# Mutating a nanobody against a molybdopterin synthase sulfur carrier

The starting design is a 118-residue nanobody that sits with all three CDRs and part of its framework against the molybdopterin synthase sulfur carrier subunit from Actinomycetota. All structures and binding outcomes here are computer predictions, not measurements.

Target sequence: MTVTVRFFAGARQAAGTASEETELPDGARVTDLVRTLAAAHGPALARVLASSSFLVDEVGGSPERVIPSGAVVDVLPPFSGG

Starting binder sequence: EVQLVESGGGLVQPGGSLTLSCAASGSTISNYLLAWYRQAPGKKRELVAGISSDGITGYMDSVKGRFTISRDNAKNSVYLQMNSLRAEDTAVYYCAAQDEDDPDDHYWGQGTLVTVSS

The predicted pose of the binder on its target:
């Protein structure tokens, strides 16, 4: 299945793009997306993702959530010093 | 440099409403990713809602449908409308900002206390 990933602020800078499409197995969870993105982009993005918030179709929750087909996932970076 | 000051916290009964405001000074916030966080006693600070510089919003599932984030770039402010408040919403609420193009340019407010109690 294809999902759209949007990166904001520090996550955008680490990813080198504002958005991309990612292929995932059907039934994949947010944790699977994080692993796929880290593998595709390398350690700079992986570090940001570890403390990022993930909003699936504009709703945040557990990293164990299943991602719907065709979802849009927003990556909000950590706000440092918090 | 940006300074963020939250206001609008207080004591409210379950089912009630409050509007939190966060006024920024020092620079305009039009290019900032803005968010509200909260921290309840004994818990980690958690994201409540966010709004991008382009107006894309997002909400944690615990508040979706009850809370609304908005921004007013002309007033250099961000707001959180909180409706149908519950005891579990009791926390210190923090405004946060991060420049969309310079992540080292980030700020937190001092917090405003919201207490939901009968």
């Amino acid at each position: 299945m294809t999902v759209t990933v949007r990166f904001f602020a520090g996550a955008r800078q680490a990813a080198g793009t504002a958005s991309e499409e990612t292929e995932l197995p059907d039934g994949a969870r947010v944790t699977d997306l994080v692993r796929t993105l880290a593998a595709a982009h390398g350690p700079a993005l992986a570090r940001v993702l570890a403390s990022s918030s993930f909003l699936v179709d504009e709703v945040g929750g557990s990293p164990e959530r299943v991602i719907p087909s065709g979802a849009v996932v927003d990556v909000l970076p950590p706000f440092s010093g918090g | 440099e940006v300074q963020l000051v939250e206001s609008g916290g207080g004591l409210v009964q379950p089912g009630g409403s409050l509007t939190l405001s966060c006024a920024a000074s020092g620079s305009t916030i039009s290019n900032y990713l803005l968010a509200w966080y909260r921290q309840a006693p004994g818990k980690k600070r958690e994201l409540v809602a966010g709004i991008s510089s382009d107006g894309i919003t997002g909400y944690m599932d615990s508040v979706k449908g009850r809370f609304t984030i908005s921004r007013d770039n002309a007033k250099n402010s961000v707001y959180l409308q909180m409706n149908s408040l519950r005891a579990e919403d009791t926390a210190v609420y923090y405004c946060a900002a991060q420049d969309e193009d310079d992540p080292d340019d980030h700020y937190w407010g001092q917090g405003t206390l919201v207490t939901v109690s009968s």

Numbering runs sequentially along each chain, without an antibody scheme. Binder Leu33, Ala35, Tyr37, Ala96, Gln98 and Trp108 surround target Phe79. CDR3 reaches target Ala9, Gly10, Arg12 and Gln13, while CDR2 covers target Arg6 and Phe8 and pairs with the backbone of target Glu58 and Gly60. This design begins as the current lead, and every mutation is in the binder.

## Ala97→Glu

What does an acid at this CDR3 position do? It is predicted to be deleterious. Alanine and glutamate both only graze target Phe79, so the contacts do not explain the result. Ala97 stays.

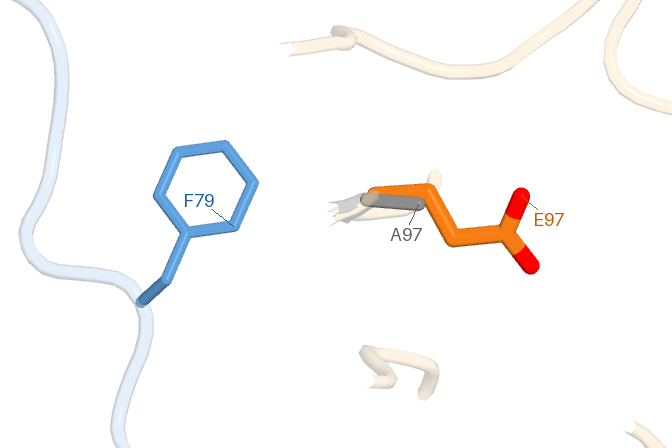
Ala97→Glu near target Phe79, with the old side chain gray, the new one orange and the target blue. The close-ups each come from a single predicted structure, whose polar contacts are dashed; some don't hold up in repeat predictions, and the text doesn't count them.

## Tyr59→Val

How does a smaller, branched residue fare in CDR2? The calculation favors it, and this design becomes the current lead. Valine keeps the main-chain hydrogen bonds that tyrosine makes to the backbone of target Glu58 and Gly60. With contacts unchanged, one possible reason is that valine's preference for an extended backbone steadies this pairing.

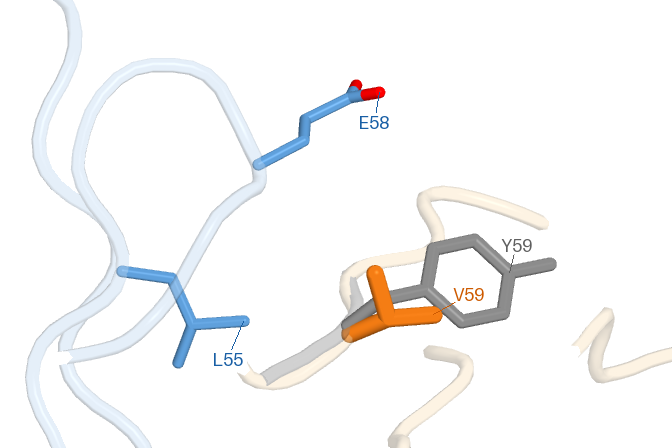
Tyr59→Val with target Leu55 and Glu58.

## Ala35→Arg

What follows when a CDR1 methyl group becomes a long, charged chain? The mutation is strongly disfavored by the calculation and is dropped. Like alanine, arginine touches target Phe79, and it adds a hydrogen bond to the backbone of target Pro77. However, binder Leu33 leaves target Ala9, Pro77 and Phe79 for Leu76. The new bond probably cannot repay the disturbed hydrophobic packing.

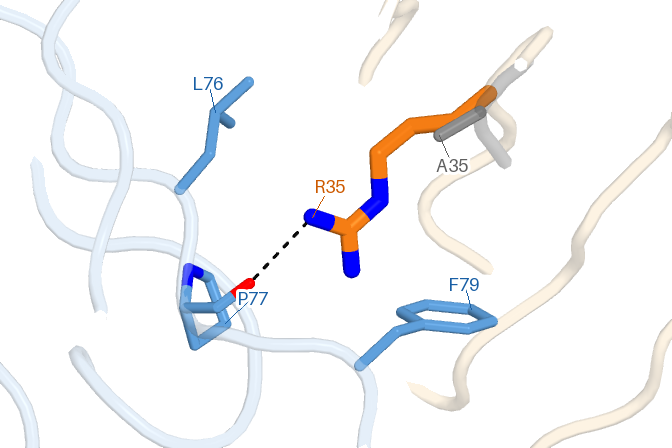
Ala35→Arg with target Leu76, Pro77 and Phe79.

## Leu33→His/Val59→Gln

What if a residue in each of CDR1 and CDR2 turns polar? The pair is predicted to be highly deleterious, leaving the current lead in place. In the lead, Leu33 rests on target Ala9, Pro77 and Phe79, and binder Val59 bonds through its backbone. The new design cannot be placed reliably. Histidine may suit that nonpolar patch poorly, but this design cannot separate the two mutations.

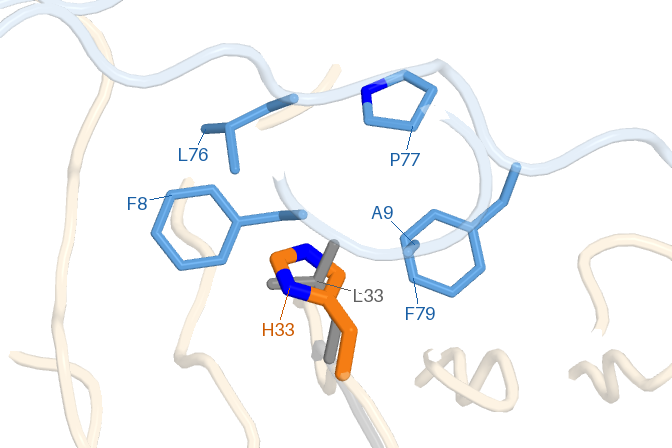
Leu33→His with target Phe8, Ala9, Leu76, Pro77 and Phe79.

## Leu33→Trp

How does a large aromatic residue do at the same CDR1 site? The calculation heavily disfavors it, so leucine remains. No dependable binding arrangement emerges. Tryptophan is largely hydrophobic, which suggests that the space leucine fills beside target Ala9, Pro77 and Phe79 selects for size and shape too.

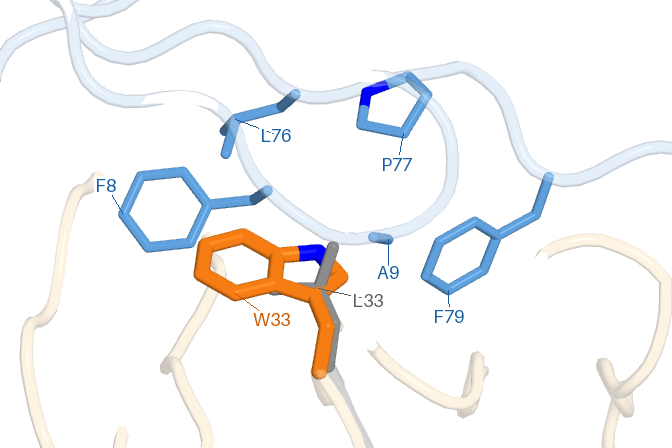
Leu33→Trp with target Phe8, Ala9, Leu76, Pro77 and Phe79.

## Gln98→Tyr

What comes of exchanging a CDR3 amide for a phenol? The predicted effect is severely deleterious, and Gln98 is kept. Glutamine lies against target Ala9 and Phe79 while hydrogen bonding to the backbone of target Gly10 and Pro78. The tyrosine design has no trustworthy placement, perhaps because a rigid ring cannot reproduce that bonding geometry in the same space.

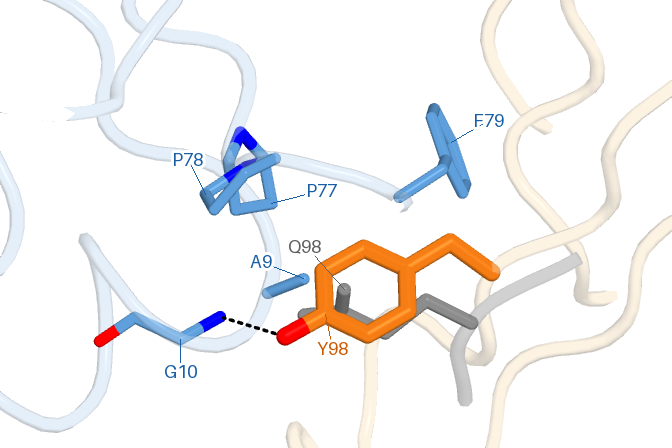
Gln98→Tyr with target Ala9, Gly10, Pro77, Pro78 and Phe79.

## Val59→Tyr/Gln98→Lys

What happens when the original CDR2 tyrosine returns alongside a CDR3 lysine? This design is strongly disfavored by the calculation and is set aside. Its position on the target is uncertain. Since the starting design sits on the target with Tyr59, lysine is the likelier cause. It would put a charge beside target Ala9 and Phe79, where glutamine offers a neutral amide.

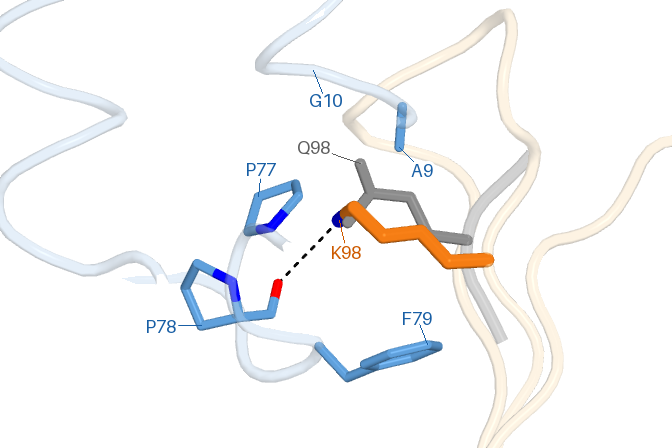
Gln98→Lys with target Ala9, Gly10, Pro77, Pro78 and Phe79.

## Thr57→Ile

Does it matter if this CDR2 residue keeps its branching but loses its hydroxyl? The mutation is predicted to be deleterious and is not retained. Either side chain makes only glancing contact with target Glu58, so the interface offers no clear explanation.

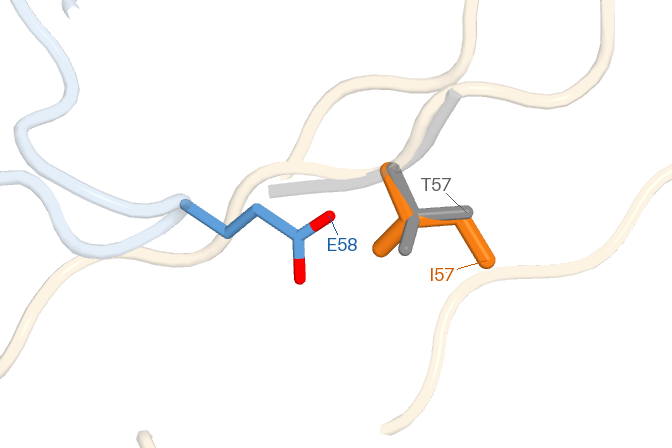
Thr57→Ile with target Glu58.

## Gly58→Arg

How does the design respond when a CDR2 glycine gains a long, basic side chain? The calculation disfavors it by a wide margin, and glycine stays. Binder Gly58 just brushes target Leu55 and Glu58. Although arginine might seem a partner for that acid, no reliable complex is predicted. There may be too little room for it.

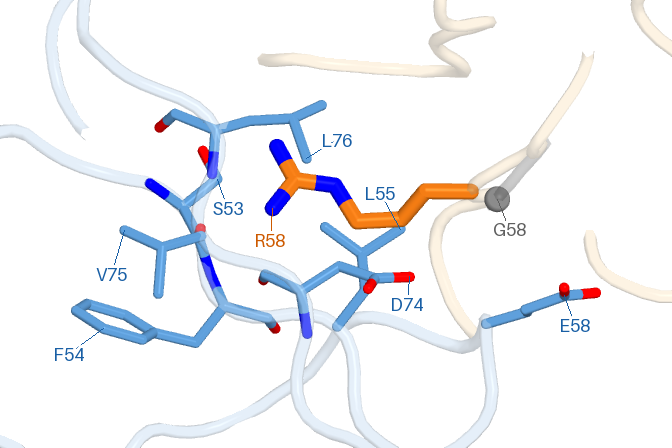
Gly58→Arg, overlaid on the earlier design's pose, with target residues including Leu55, Glu58, Asp74 and Leu76.

## Asp54→Ser/Asp99→Asn

What is the effect of removing an acid from each of CDR2 and CDR3? Together the mutations are predicted to be beneficial, and both enter the current lead. Binder position 54 has no lasting target contact before or after, and position 99 only skims target Ala9 either way. Shedding negative charge may ease repulsion from a target that is acidic overall, but the contacts do not show this, and neither mutation can be credited alone.

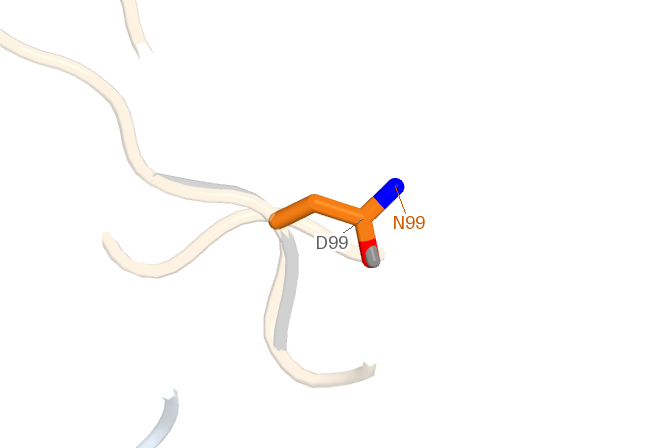
Asp99→Asn, with no target residue near enough to draw.

## Glu100→Phe

What if another CDR3 acid is replaced, this time by an aromatic ring? The calculation strongly disfavors the mutation, so Glu100 remains. Glutamate hydrogen bonds to the backbone of target Ala9, and its own backbone bonds to target Arg12. The phenylalanine design finds no well-defined placement. Its ring cannot replace the side-chain bond, which may be needed to hold the loop in position.

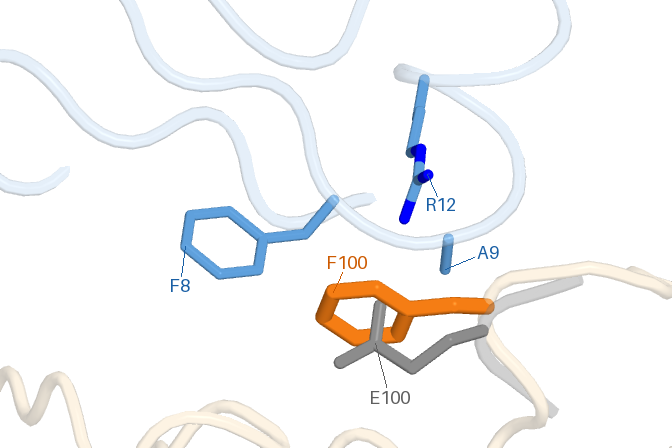
Glu100→Phe with target Phe8, Ala9 and Arg12.

## Gly58→Ile/His106→Ser

How does a larger CDR2 residue combine with a smaller CDR3 one? The combination is predicted to be highly deleterious and is discarded. Isoleucine presses against target Leu55, Glu58 and Leu76, where glycine makes little contact. Serine keeps histidine's hydrogen bond to the backbone of target Ser80 and trades packing on that residue for further hydrogen bonding.

Elsewhere, binder Asp61 shifts its packing from target Gly60 to target Val59, and binder Arg45 loses its packing on target Gly82. The added bulk may nudge the binder out of position, though either mutation could contribute.

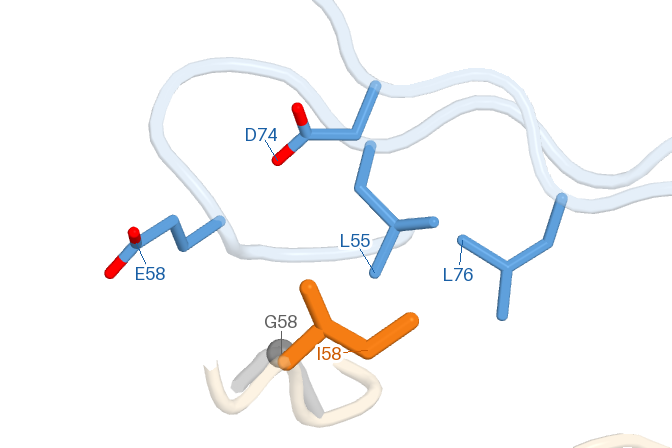
Gly58→Ile with target Leu55, Glu58, Asp74 and Leu76.

## Thr57→His/Val59→Phe

What do two ring-bearing side chains do in CDR2? They are disfavored by the calculation, and neither is carried forward. Histidine, like threonine, scarcely reaches target Glu58, and phenylalanine preserves the backbone pairing with target Glu58 and Gly60. The result fits valine's earlier advantage over tyrosine, but the contacts single out no cause.

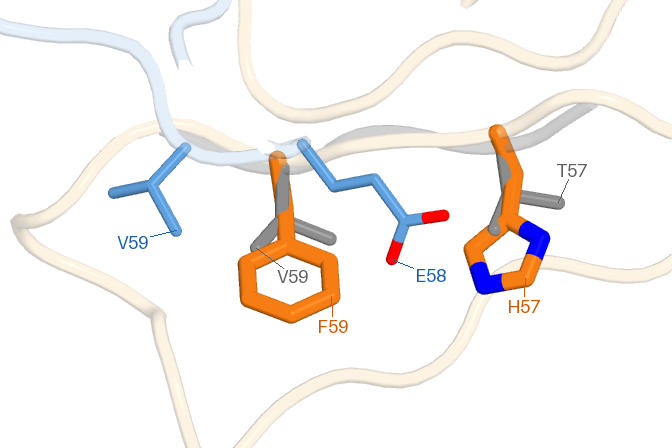
Thr57→His/Val59→Phe with target Glu58 and Val59.

## Leu33→His

How does this CDR1 histidine fare on its own? It is predicted to be severely deleterious, and the current lead stands. Leucine's fit against target Ala9, Pro77 and Phe79 again gives way to an unresolved complex. Histidine is thus enough to do this without a mutation at binder position 59, plausibly because a flat, polar ring matches the patch poorly.

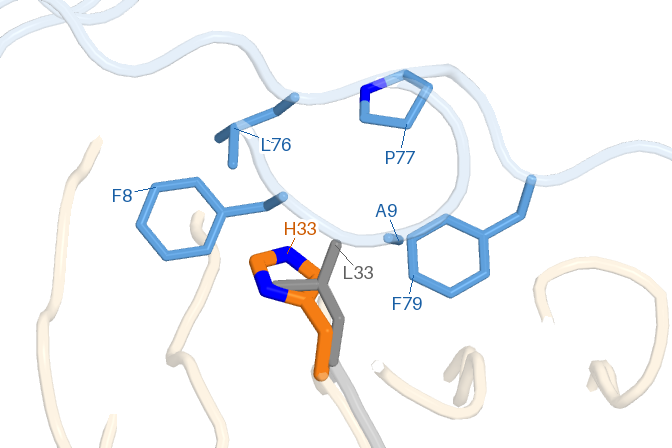
Leu33→His with target Phe8, Ala9, Leu76, Pro77 and Phe79.

## Val59→Asn

What does a small amide do in place of the CDR2 valine? The calculation disfavors it, so valine is retained. The main-chain bonds to target Glu58 and Gly60 persist. Asparagine is less inclined than valine to an extended conformation, so the difference may lie in how well the side chain supports the backbone.

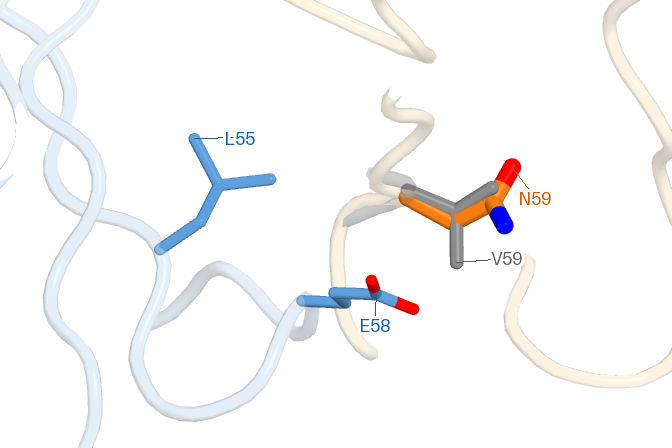
Val59→Asn with target Leu55 and Glu58.

## Gln98→Met

What if this CDR3 side chain stays similar in size but becomes nonpolar? The effect is predicted to be deleterious, and glutamine stays. Methionine still contacts target Ala9 and Phe79 and adds Pro77, but forfeits the hydrogen bonds to target Gly10 and Pro78. Binder Trp108 gains a bond to the backbone of target Phe79, while binder Leu33 loses target Ala9 and binder Arg45 loses target Gly82. Filling the space apparently preserves the complex without replacing what the amide contributes.

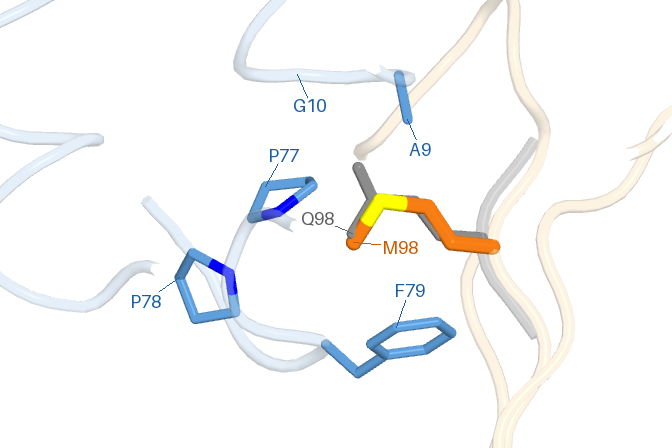
Gln98→Met with target Ala9, Gly10, Pro77, Pro78 and Phe79.

## His106→Gln

How does a flexible amide compare with histidine near the end of CDR3? It is favored by the calculation, and Gln106 joins the current lead. Glutamine keeps the bond to the backbone of target Ser80, exchanges packing on that serine for a bond to its side chain, and leans on target Phe79. Binder Arg45 also gains a bond to the backbone of target Gly81, which binder Trp108 now touches. The amide seems to let the target's tail settle more closely against the binder.

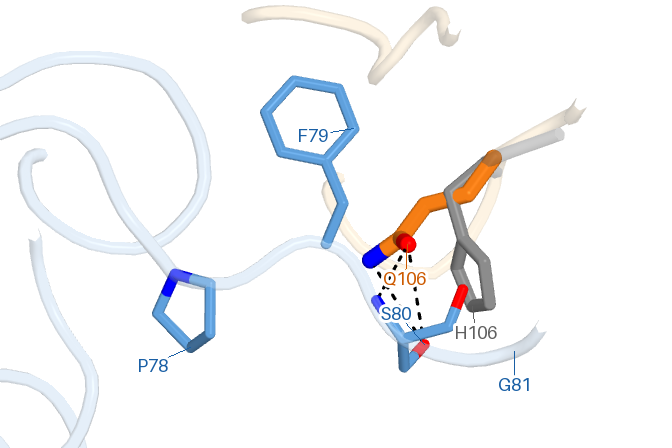
His106→Gln with target Pro78, Phe79, Ser80 and Gly81.

## Leu33→Phe/Gln106→Ser

What results from an aromatic residue in CDR1 and a shorter polar one in CDR3? The pair is predicted to be deleterious and is not adopted. Phenylalanine keeps target Phe79 but trades Ala9 and Pro77 for Phe8 and Leu76, while binder Gln98 picks up target Pro77. Serine makes no persistent contact, giving up glutamine's hold on target Phe79 and Ser80. Either change could account for the decline.

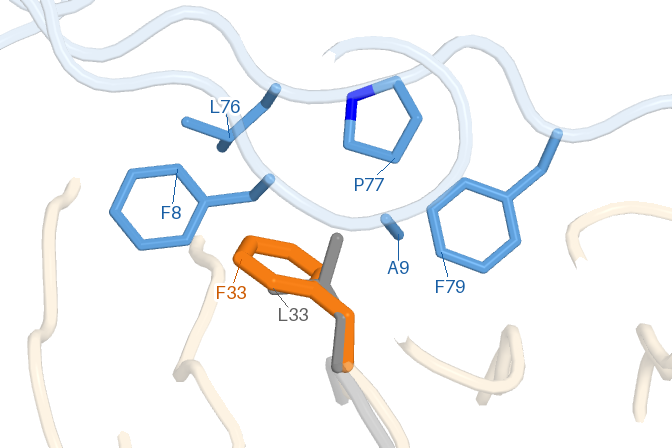
Leu33→Phe with target Phe8, Ala9, Leu76, Pro77 and Phe79.

## Gly58→Leu/Asp101→Glu

What happens with a leucine in CDR2 and a longer acid in CDR3? The calculation disfavors this design, leaving the current lead unchanged. Leucine reaches well beyond glycine to lie against target Leu55, Glu58, Asp74 and Leu76. Binder Leu47 and Pro103 gain contacts with target Leu76 and Ala9, respectively. Yet Glu101 loses aspartate's salt bridge to target Arg12, and binder Glu100 loses its backbone bond to that arginine. These polar losses may outweigh the added packing, or leucine may itself be a poor fit.

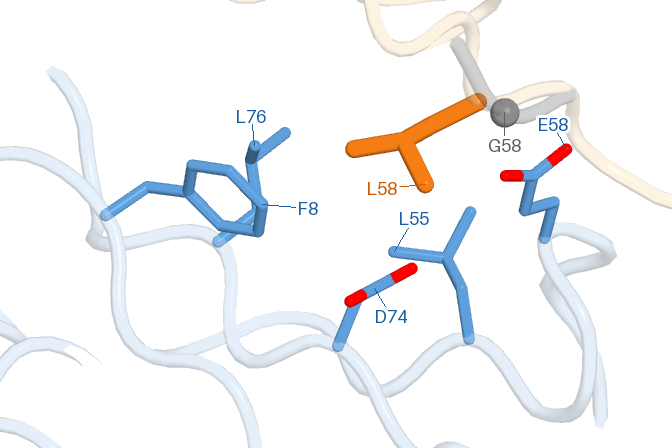
Gly58→Leu with target Phe8, Leu55, Glu58, Asp74 and Leu76.

## The final design and what the target wants

The best design overall carries Asp54→Ser/Tyr59→Val/Asp99→Asn/His106→Gln. The calculation strongly favors it over the starting design, and its interface is predicted with confidence.

Final binder sequence: EVQLVESGGGLVQPGGSLTLSCAASGSTISNYLLAWYRQAPGKKRELVAGISSSGITGVMDSVKGRFTISRDNAKNSVYLQMNSLRAEDTAVYYCAAQNEDDPDDQYWGQGTLVTVSS

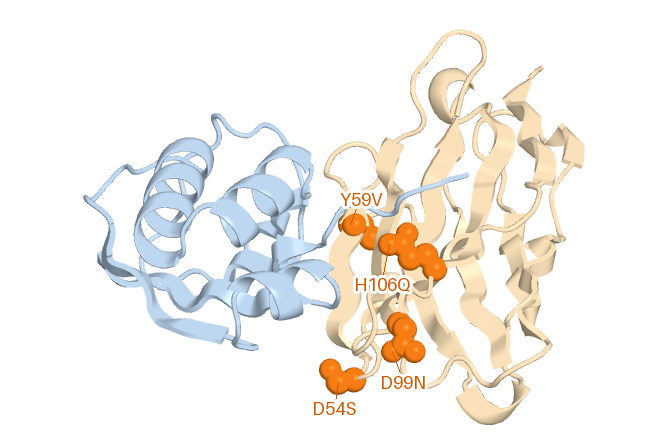
The whole final complex, with the target pale blue, the binder pale orange and the side chains that differ from the start as orange spheres.

The predictions favor a binder that encloses target Phe79 with Leu33, Tyr37, Trp108 and the small Ala35 and Ala96. Around this pocket, they favor polar groups that reach the target's backbone: binder Gln98 to Gly10 and Pro78, binder Glu100 to Ala9, and binder Gln106 to Ser80. The salt bridge from binder Asp101 to target Arg12 also appears worth keeping, although no design tests it alone.

In CDR2, where backbone pairs with backbone, the predictions favor a branched valine at 59, with Gly58 and Thr57 left intact. They also favor neutral residues at binder positions 54 and 99, taken together.

The changes they disfavor in the binder are histidine or tryptophan at 33, arginine at 35 or 58, an acid at 97, and loss of the amide at 98 or the acid at 100. Extra contacts do not by themselves improve predicted binding, particularly when existing hydrogen bonds or packing are lost in the exchange.